# A helical minibinder against a Bradyrhizobium HD domain-containing protein

The site on this HD domain-containing protein, from an unclassified Bradyrhizobium, mixes two kinds of chemistry. Its helices present nonpolar side chains interspersed with acidic and basic ones, so a binder has to cover the hydrocarbon without crowding it or stranding a charge. All structures and outcomes here come from computation, and none has been checked by experiment.

Target sequence: MLTVVDADFLVKQYLGDTPRANHSRFVAHIMRELAPTFSASADLWEVVGLCHDLDYFHTSNNWSQHGLVTVSWLGDNIPVEAQHAIAAHDHRTGVQADTALADVLKTADAVAVIDERLGRAAILDADRTDSYAALRRQLG

Starting binder, 63 residues: MKNSKKERKIGLKLLKKEIKKLSKSSNPEEVEEIEEAIKRLVEKYGFDPVEIIKVLKEFYKKL

Backbone model:
């Protein structure tokens, strides 16, 4: 199973130092903070947030596959519930967001997009914000 | 610049209402309208990420 460290490495590899990487890290932060409300694994929910957009640039000309390509890359390295949530987070895939994890991911994604449009998501960059940046520096 | 404590409570209620609409919508045009409404609320009331996360926690605790 992917760890948070593995997932962040994938964010760096597939999304680089782009605003989309910052977006993914902010979604991951939201997911981790919400996981206890559902008695869910905070590590798993953070991994889901980090990974949900890995295929962003790959699917830029085929948005109906956005999320599905990420699932195909990760395969059994994430649980089936996580595979479903990533597939469902973009409505264009046609996969229904009918679990708590999928619903929360879709909502966190929308919140992160809004914060990014306001120019604030860049502050949550691992090297520049308080709690997430400290965690990221600690992990490495 | 800063909203009063009462005004911020009103803003938080409005934000929760829009988040509820967002979680129920699968129509892309409707989602864009809701996102724009949330953006305006965040701008008007100056909600930071910590406040937004608290709102999300409260929203999901009621479900």

Each mutant is compared with the parent, the best design up to that point, which changes only when a mutant surpasses it.

## The face of binder helix 3

As a result of lysine in place of Tyr60, predicted affinity decreases. The binder's tyrosine packs against target Leu34, Phe38 and Val104 and hydrogen-bonds to Thr107, whereas the mutant cannot be placed reliably on the target. A charged, flexible chain is probably a poor substitute for a ring in this nonpolar patch. Tyr60 stays.

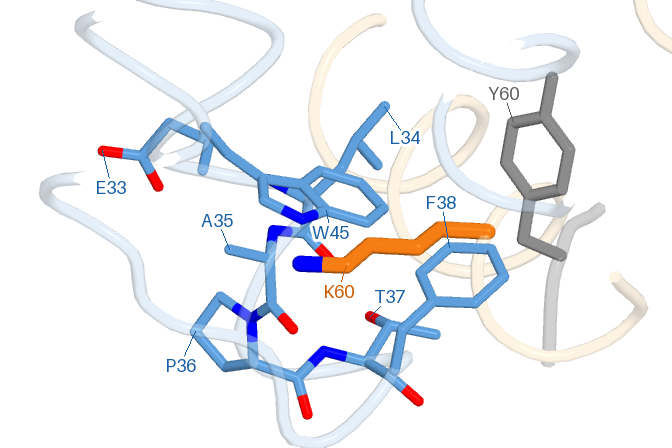
Lysine in place of Tyr60, overlaid on the parent's pose near target Leu34, Thr37 and Phe38, with the old side chain gray, the new one orange and target residues blue. Here and below, any dashes link polar atoms that lie close in one sampled model; a bond that most other predictions lack is treated as absent in the text.

Bearing alanine in place of Lys57, the binder is predicted to bind less strongly. The lysine lies against target Glu33 and Leu34 and forms a salt bridge with Glu33. The mutant has no dependable pose, but a methyl group offers neither that reach nor that charge, which may explain the loss. Lys57 is kept.

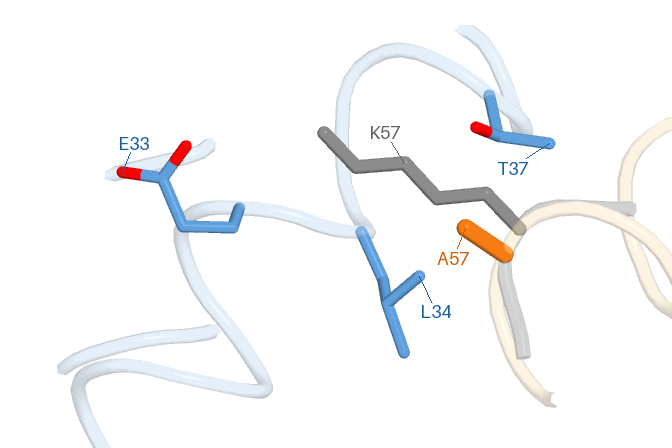
Alanine in place of Lys57, with target Glu33, Leu34 and Thr37.

The next mutation is tryptophan in place of Ile53, and modelled binding worsens. The isoleucine rests on target Ile30 and Glu33, while the mutant finds no convincing position. The indole may be too large to fit between the helices, and the parent stands.

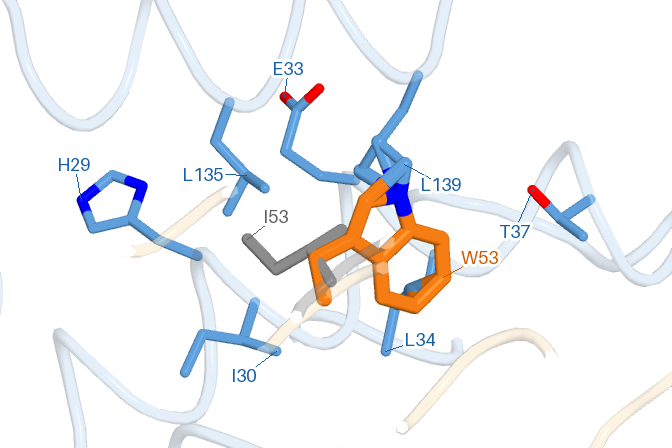
Tryptophan in place of Ile53, with target His29, Ile30, Glu33 and Leu34.

Phenylalanine in place of Leu56 seems to hurt predicted binding. The leucine contacts target Leu34, and with phenylalanine the arrangement of the complex becomes uncertain. Both side chains are nonpolar, so the rigid ring's shape is the likelier difficulty. The mutation is dropped.

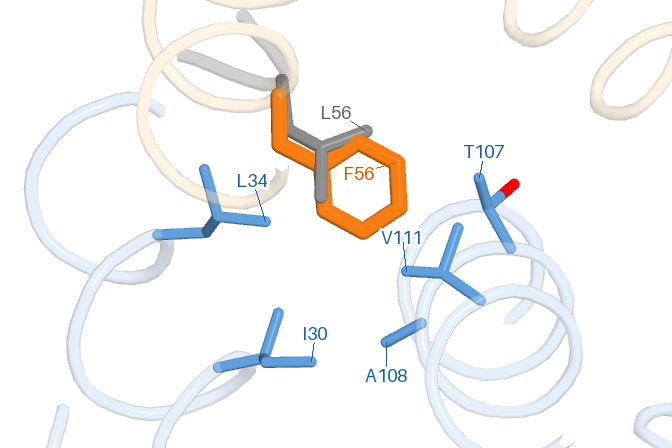
Phenylalanine in place of Leu56, with target Ile30, Leu34, Thr107, Ala108 and Val111.

## The end of binder helix 1

With lysine in place of Leu22, computed binding to the target is worse. The leucine covers target Ala110, a small nonpolar spot with little to offer an ammonium group. No trustworthy pose emerges to test that explanation, and Leu22 remains.

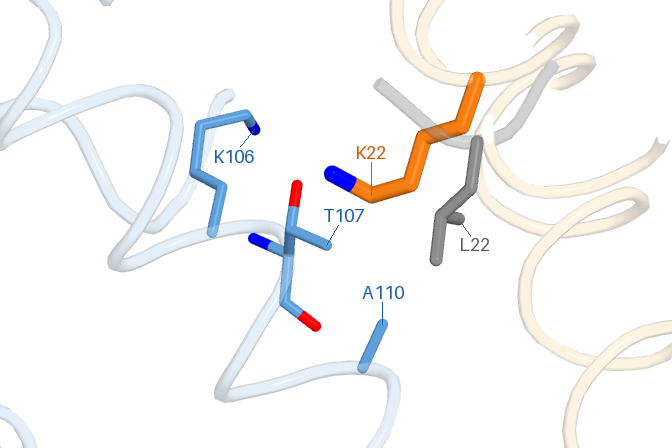
Lysine in place of Leu22, with target Lys106, Thr107 and Ala110.

## Along binder helix 3, from positions 49 to 56

As a result of tryptophan in place of Ile52, predicted affinity stays about level. The tryptophan keeps the isoleucine's contact with target Val111 and adds a hydrogen bond to Asp115. Elsewhere, binder Lys39 leaves target Arg117 and binder Ile53 leaves target Ile30, so gains and losses may cancel. The parent is unchanged.

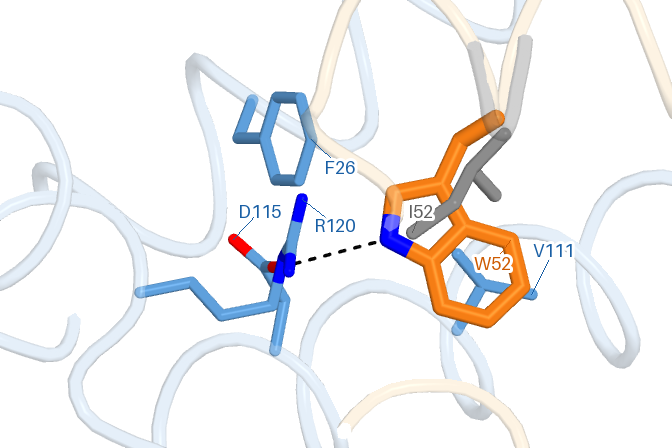
Tryptophan in place of Ile52, the parent overlaid on the mutant's pose, with target Phe26, Val111 and Asp115.

Bearing phenylalanine in place of Ile53, the binder is expected to hold the target less strongly. Where isoleucine sits against target Ile30 and Glu33, this smaller aromatic also leaves the pose unresolved. The space apparently suits a compact aliphatic group better than either ring, and Ile53 stays.

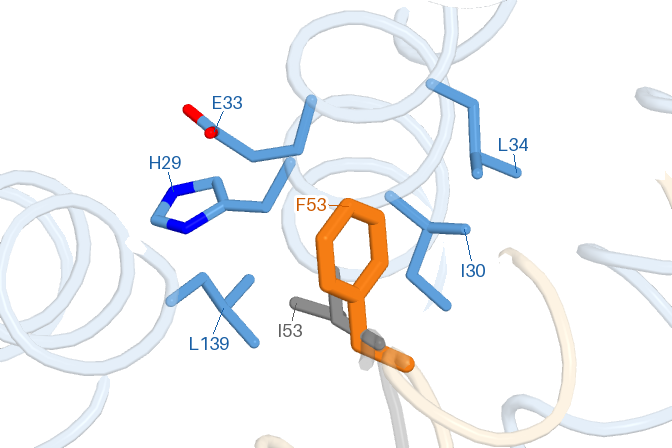
Phenylalanine in place of Ile53, with target His29, Ile30, Glu33 and Leu34.

For methionine in place of Pro49, modelled binding improves. Both residues pack against target Phe26, so the contacts alone do not explain the gain. A longer, pliable side chain may settle more closely against the aromatic ring. This mutant becomes the parent.

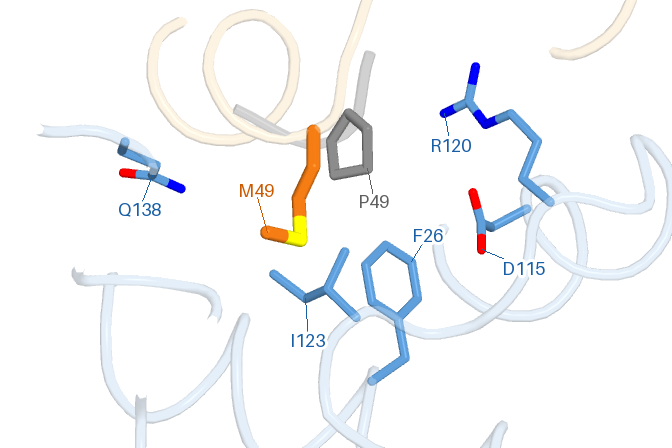
Methionine in place of Pro49, with target Phe26, Asp115 and Arg120.

Methionine in place of Leu56 appears to help predicted binding. Leucine reaches only target Leu34, while methionine also meets Ile30, Thr107 and Ala108. Further off, binder Ser23 gains a hydrogen bond to target Asp103, and binder Ser23 and Ser25 form backbone hydrogen bonds with target Lys106, although binder Lys39 loses its packing on target Arg117. An unbranched chain can probably follow a recess that phenylalanine cannot. Met56 is carried forward.

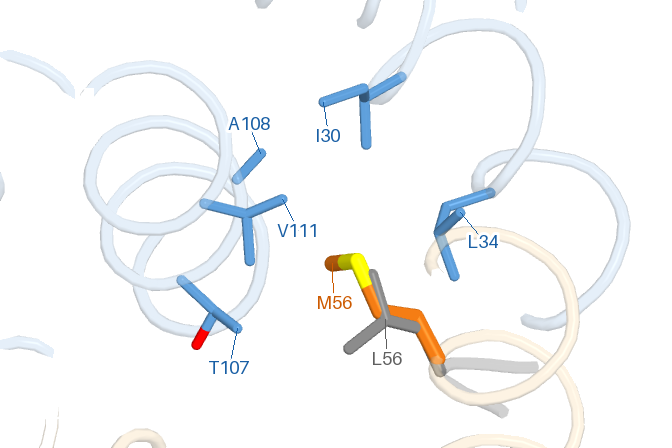
Methionine in place of Leu56, with target Ile30, Leu34, Thr107 and Ala108.

With tryptophan in place of Ile53, now on the parent carrying both methionines, computed binding is far worse. The isoleucine here contacts target Ile30, Glu33 and Leu139, and the mutant again cannot be positioned with confidence. The neighboring changes do not seem to have made room for a ring, so Ile53 is retained.

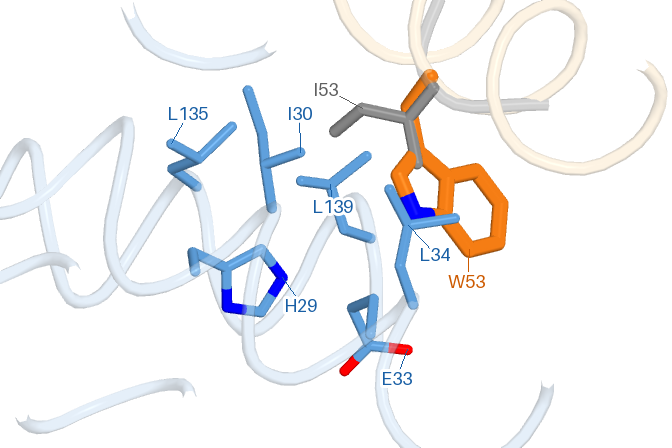
Tryptophan in place of Ile53, with target Ile30, Glu33, Leu135 and Leu139.

As a result of serine in place of Val50, predicted affinity increases. The valine only grazes target Leu135, Gln138 and Leu139, and the serine has no steady partner. The binder shifts: its Ile19 meets target Thr107, and its Leu22 packs on target Lys106 and forms a backbone hydrogen bond with it. Binder Ser23 loses its own bond to that lysine, and binder Glu35 draws away from target Ala110 and Ile114. The benefit may come from this reseating, and Ser50 joins the parent.

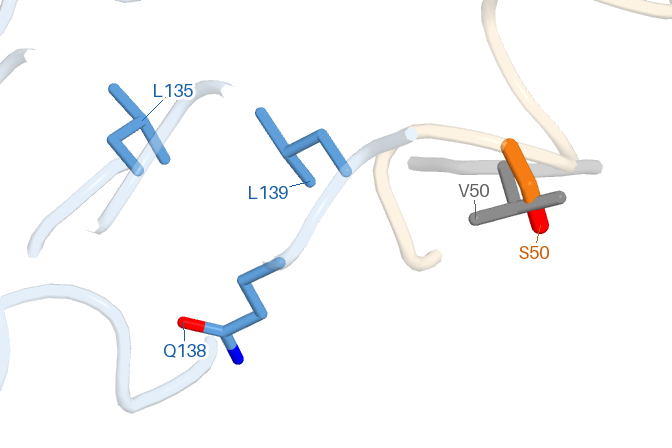
Serine in place of Val50, with target Leu135, Gln138 and Leu139.

## Binder helices 1 and 2 and the loop between them

Bearing methionine in place of Glu35, the binder is predicted to bind more strongly. The glutamate hardly reaches target Ala110, whereas methionine lies across Ala110, Val113 and Ile114, a surface that plausibly prefers it to a carboxylate. The pose moves again. Binder Leu22 settles on target Ala110, binder Ile38 meets target Ile114, and binder Glu32 forms a salt bridge with target Arg117, while the contacts just gained by binder Ile19 and Leu22 disappear. This is the new parent.

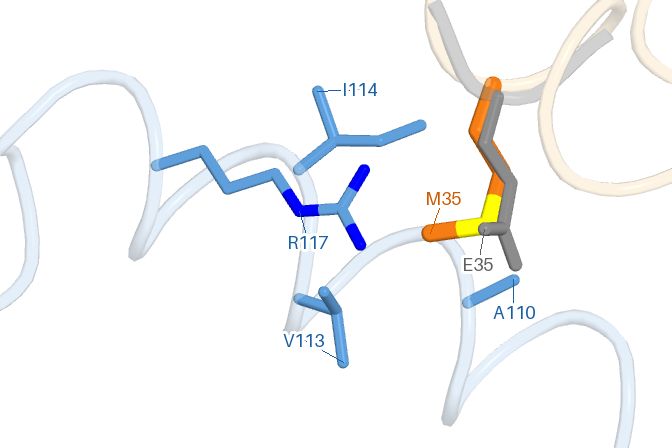
Methionine in place of Glu35, the parent overlaid on the mutant's pose, with target Ala110, Val113 and Ile114.

When the mutation is lysine in place of Ser26, modelled binding roughly holds. The serine, in a binder loop, brushes target Lys106, and the lysine brushes target Gln96 instead. Neither engages the surface much, which probably explains the indifference. Ser26 stays.

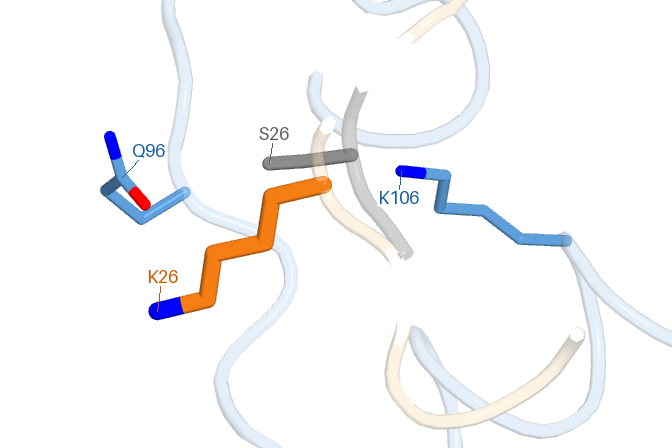
Lysine in place of Ser26, with target Gln96 and Lys106.

Lysine in place of Leu22, tried on the current parent, seems to hurt predicted binding. This time a pose is available: the new side chain still packs on target Ala110, as leucine does, but brings its positive charge close to target Lys106. Repulsion is a likely contributor, and the mutation is not kept.

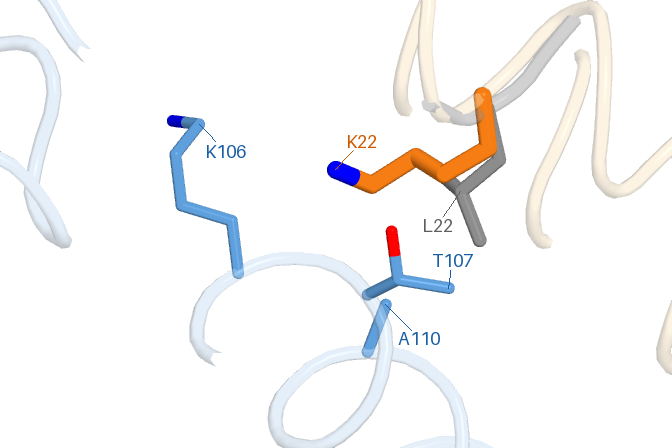
Lysine in place of Leu22, with target Lys106, Thr107 and Ala110.

## Across the three binder helices

With valine in place of Ile52, tyrosine in place of Phe59 and serine in place of Lys62, computed binding is better. Valine keeps the contact with target Val111, and positions 59 and 62 have no lasting target contact before or after. Binder Met56 gains target Val111 and loses Leu34, binder Lys61 reaches target Thr37, and binder Met49 gives up target Ile30 and Val111. The packing along helix 3 is redistributed, but no single mutation can be credited. All three pass into the parent.

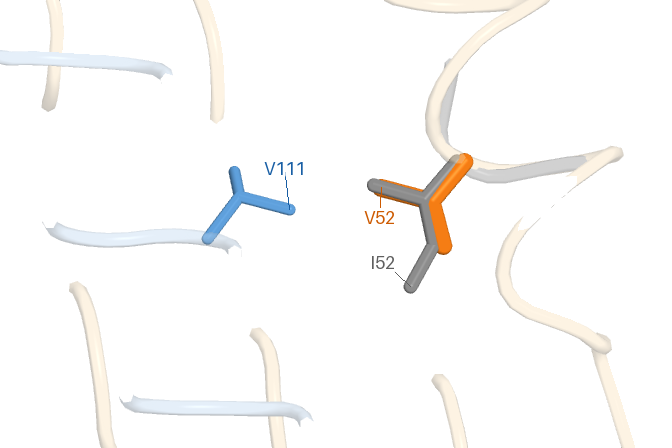
Valine in place of Ile52, with target Val111.

As a result of aspartate in place of Leu22, predicted affinity decreases sharply. The leucine packs on target Thr107 and Ala110, while aspartate only skims these and Lys106. The binder shifts, and its Ile53 loses target Glu33. Since both charges fare badly at position 22, repulsion from target Lys106 cannot be the whole story, and the position probably needs nonpolar bulk. Leu22 is kept.

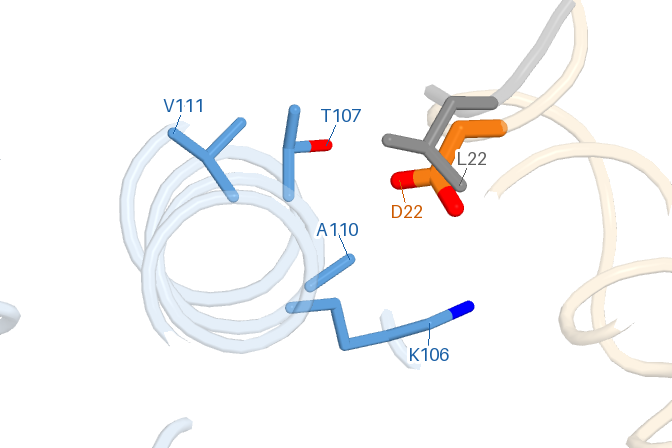
Aspartate in place of Leu22, with target Lys106, Thr107 and Ala110.

Bearing arginine in place of Glu32, arginine in place of Lys39 and alanine in place of Lys57, the binder is expected to bind less strongly. Position 32 loses its salt bridge with target Arg117, and position 39 trades target Arg117 for Ile114 while keeping Leu118. Position 57 loses its salt bridge with target Glu33 and makes only glancing contact with Leu34 and Thr37. Binder Met56 regains target Leu34, but binder Tyr60 loses its packing on target Leu34 and Asp103. The broken ion pairs are a plausible cause, though only the alanine has been tested alone, on the starting binder, where it is also unfavorable. The parent stands.

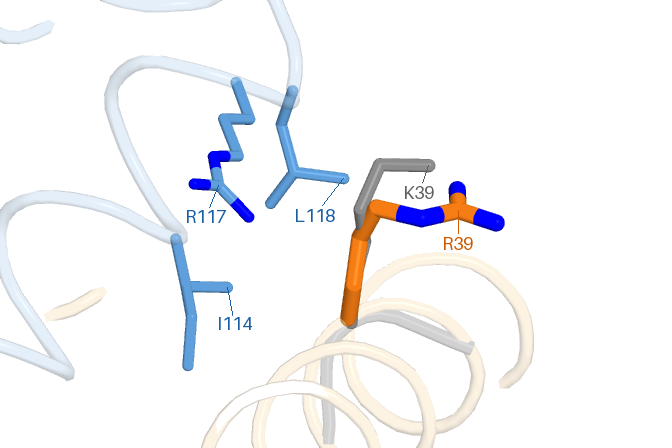
Arginine in place of Lys39, with target Ile114, Arg117 and Leu118.

## What the target asks of a binder

The best design carries Met35, Met49, Ser50, Val52, Met56, Tyr59 and Ser62. It is predicted to bind far better than the starting binder, and its interface is modelled with confidence.

Final binder: MKNSKKERKIGLKLLKKEIKKLSKSSNPEEVEEIMEAIKRLVEKYGFDMSEVIKVMKEYYKSL

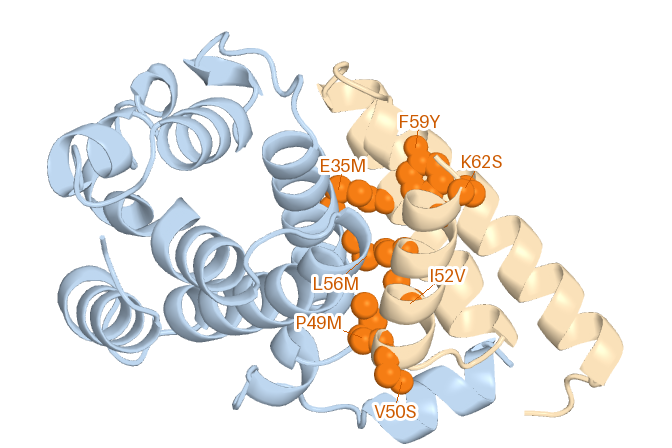
The whole final complex, with the target pale blue, the binder pale orange and the side chains that differ from the start as orange spheres.

The predictions favor flexible nonpolar side chains over the target's hydrophobic surface. Methionine suits binder position 35 against target Ala110, Val113 and Ile114, position 49 against target Phe26, and position 56 against target Ile30, Thr107 and Val111. Position 53 prefers isoleucine to an aromatic beside target Ile30, and position 22 prefers leucine over target Thr107 and Ala110. Binder Tyr60 supplies a ring for target Leu34, Phe38 and Val104, along with hydrogen bonds to Asp103 and Thr107. Binder Ile38, Val42 and Glu43 help cover target Ile114 and Leu118, though they are never varied.

Around this core, the models favor complementary charges: binder Lys57 opposite target Glu33 and, on less direct evidence, binder Glu32 opposite target Arg117. Position 50 does well with a small polar residue, while positions 26 and 52 tolerate the larger side chains tried without clear gain. The predictions argue against aromatic rings at binder positions 53 and 56, either charge at 22, lysine at 60 and trimming Lys57 to alanine.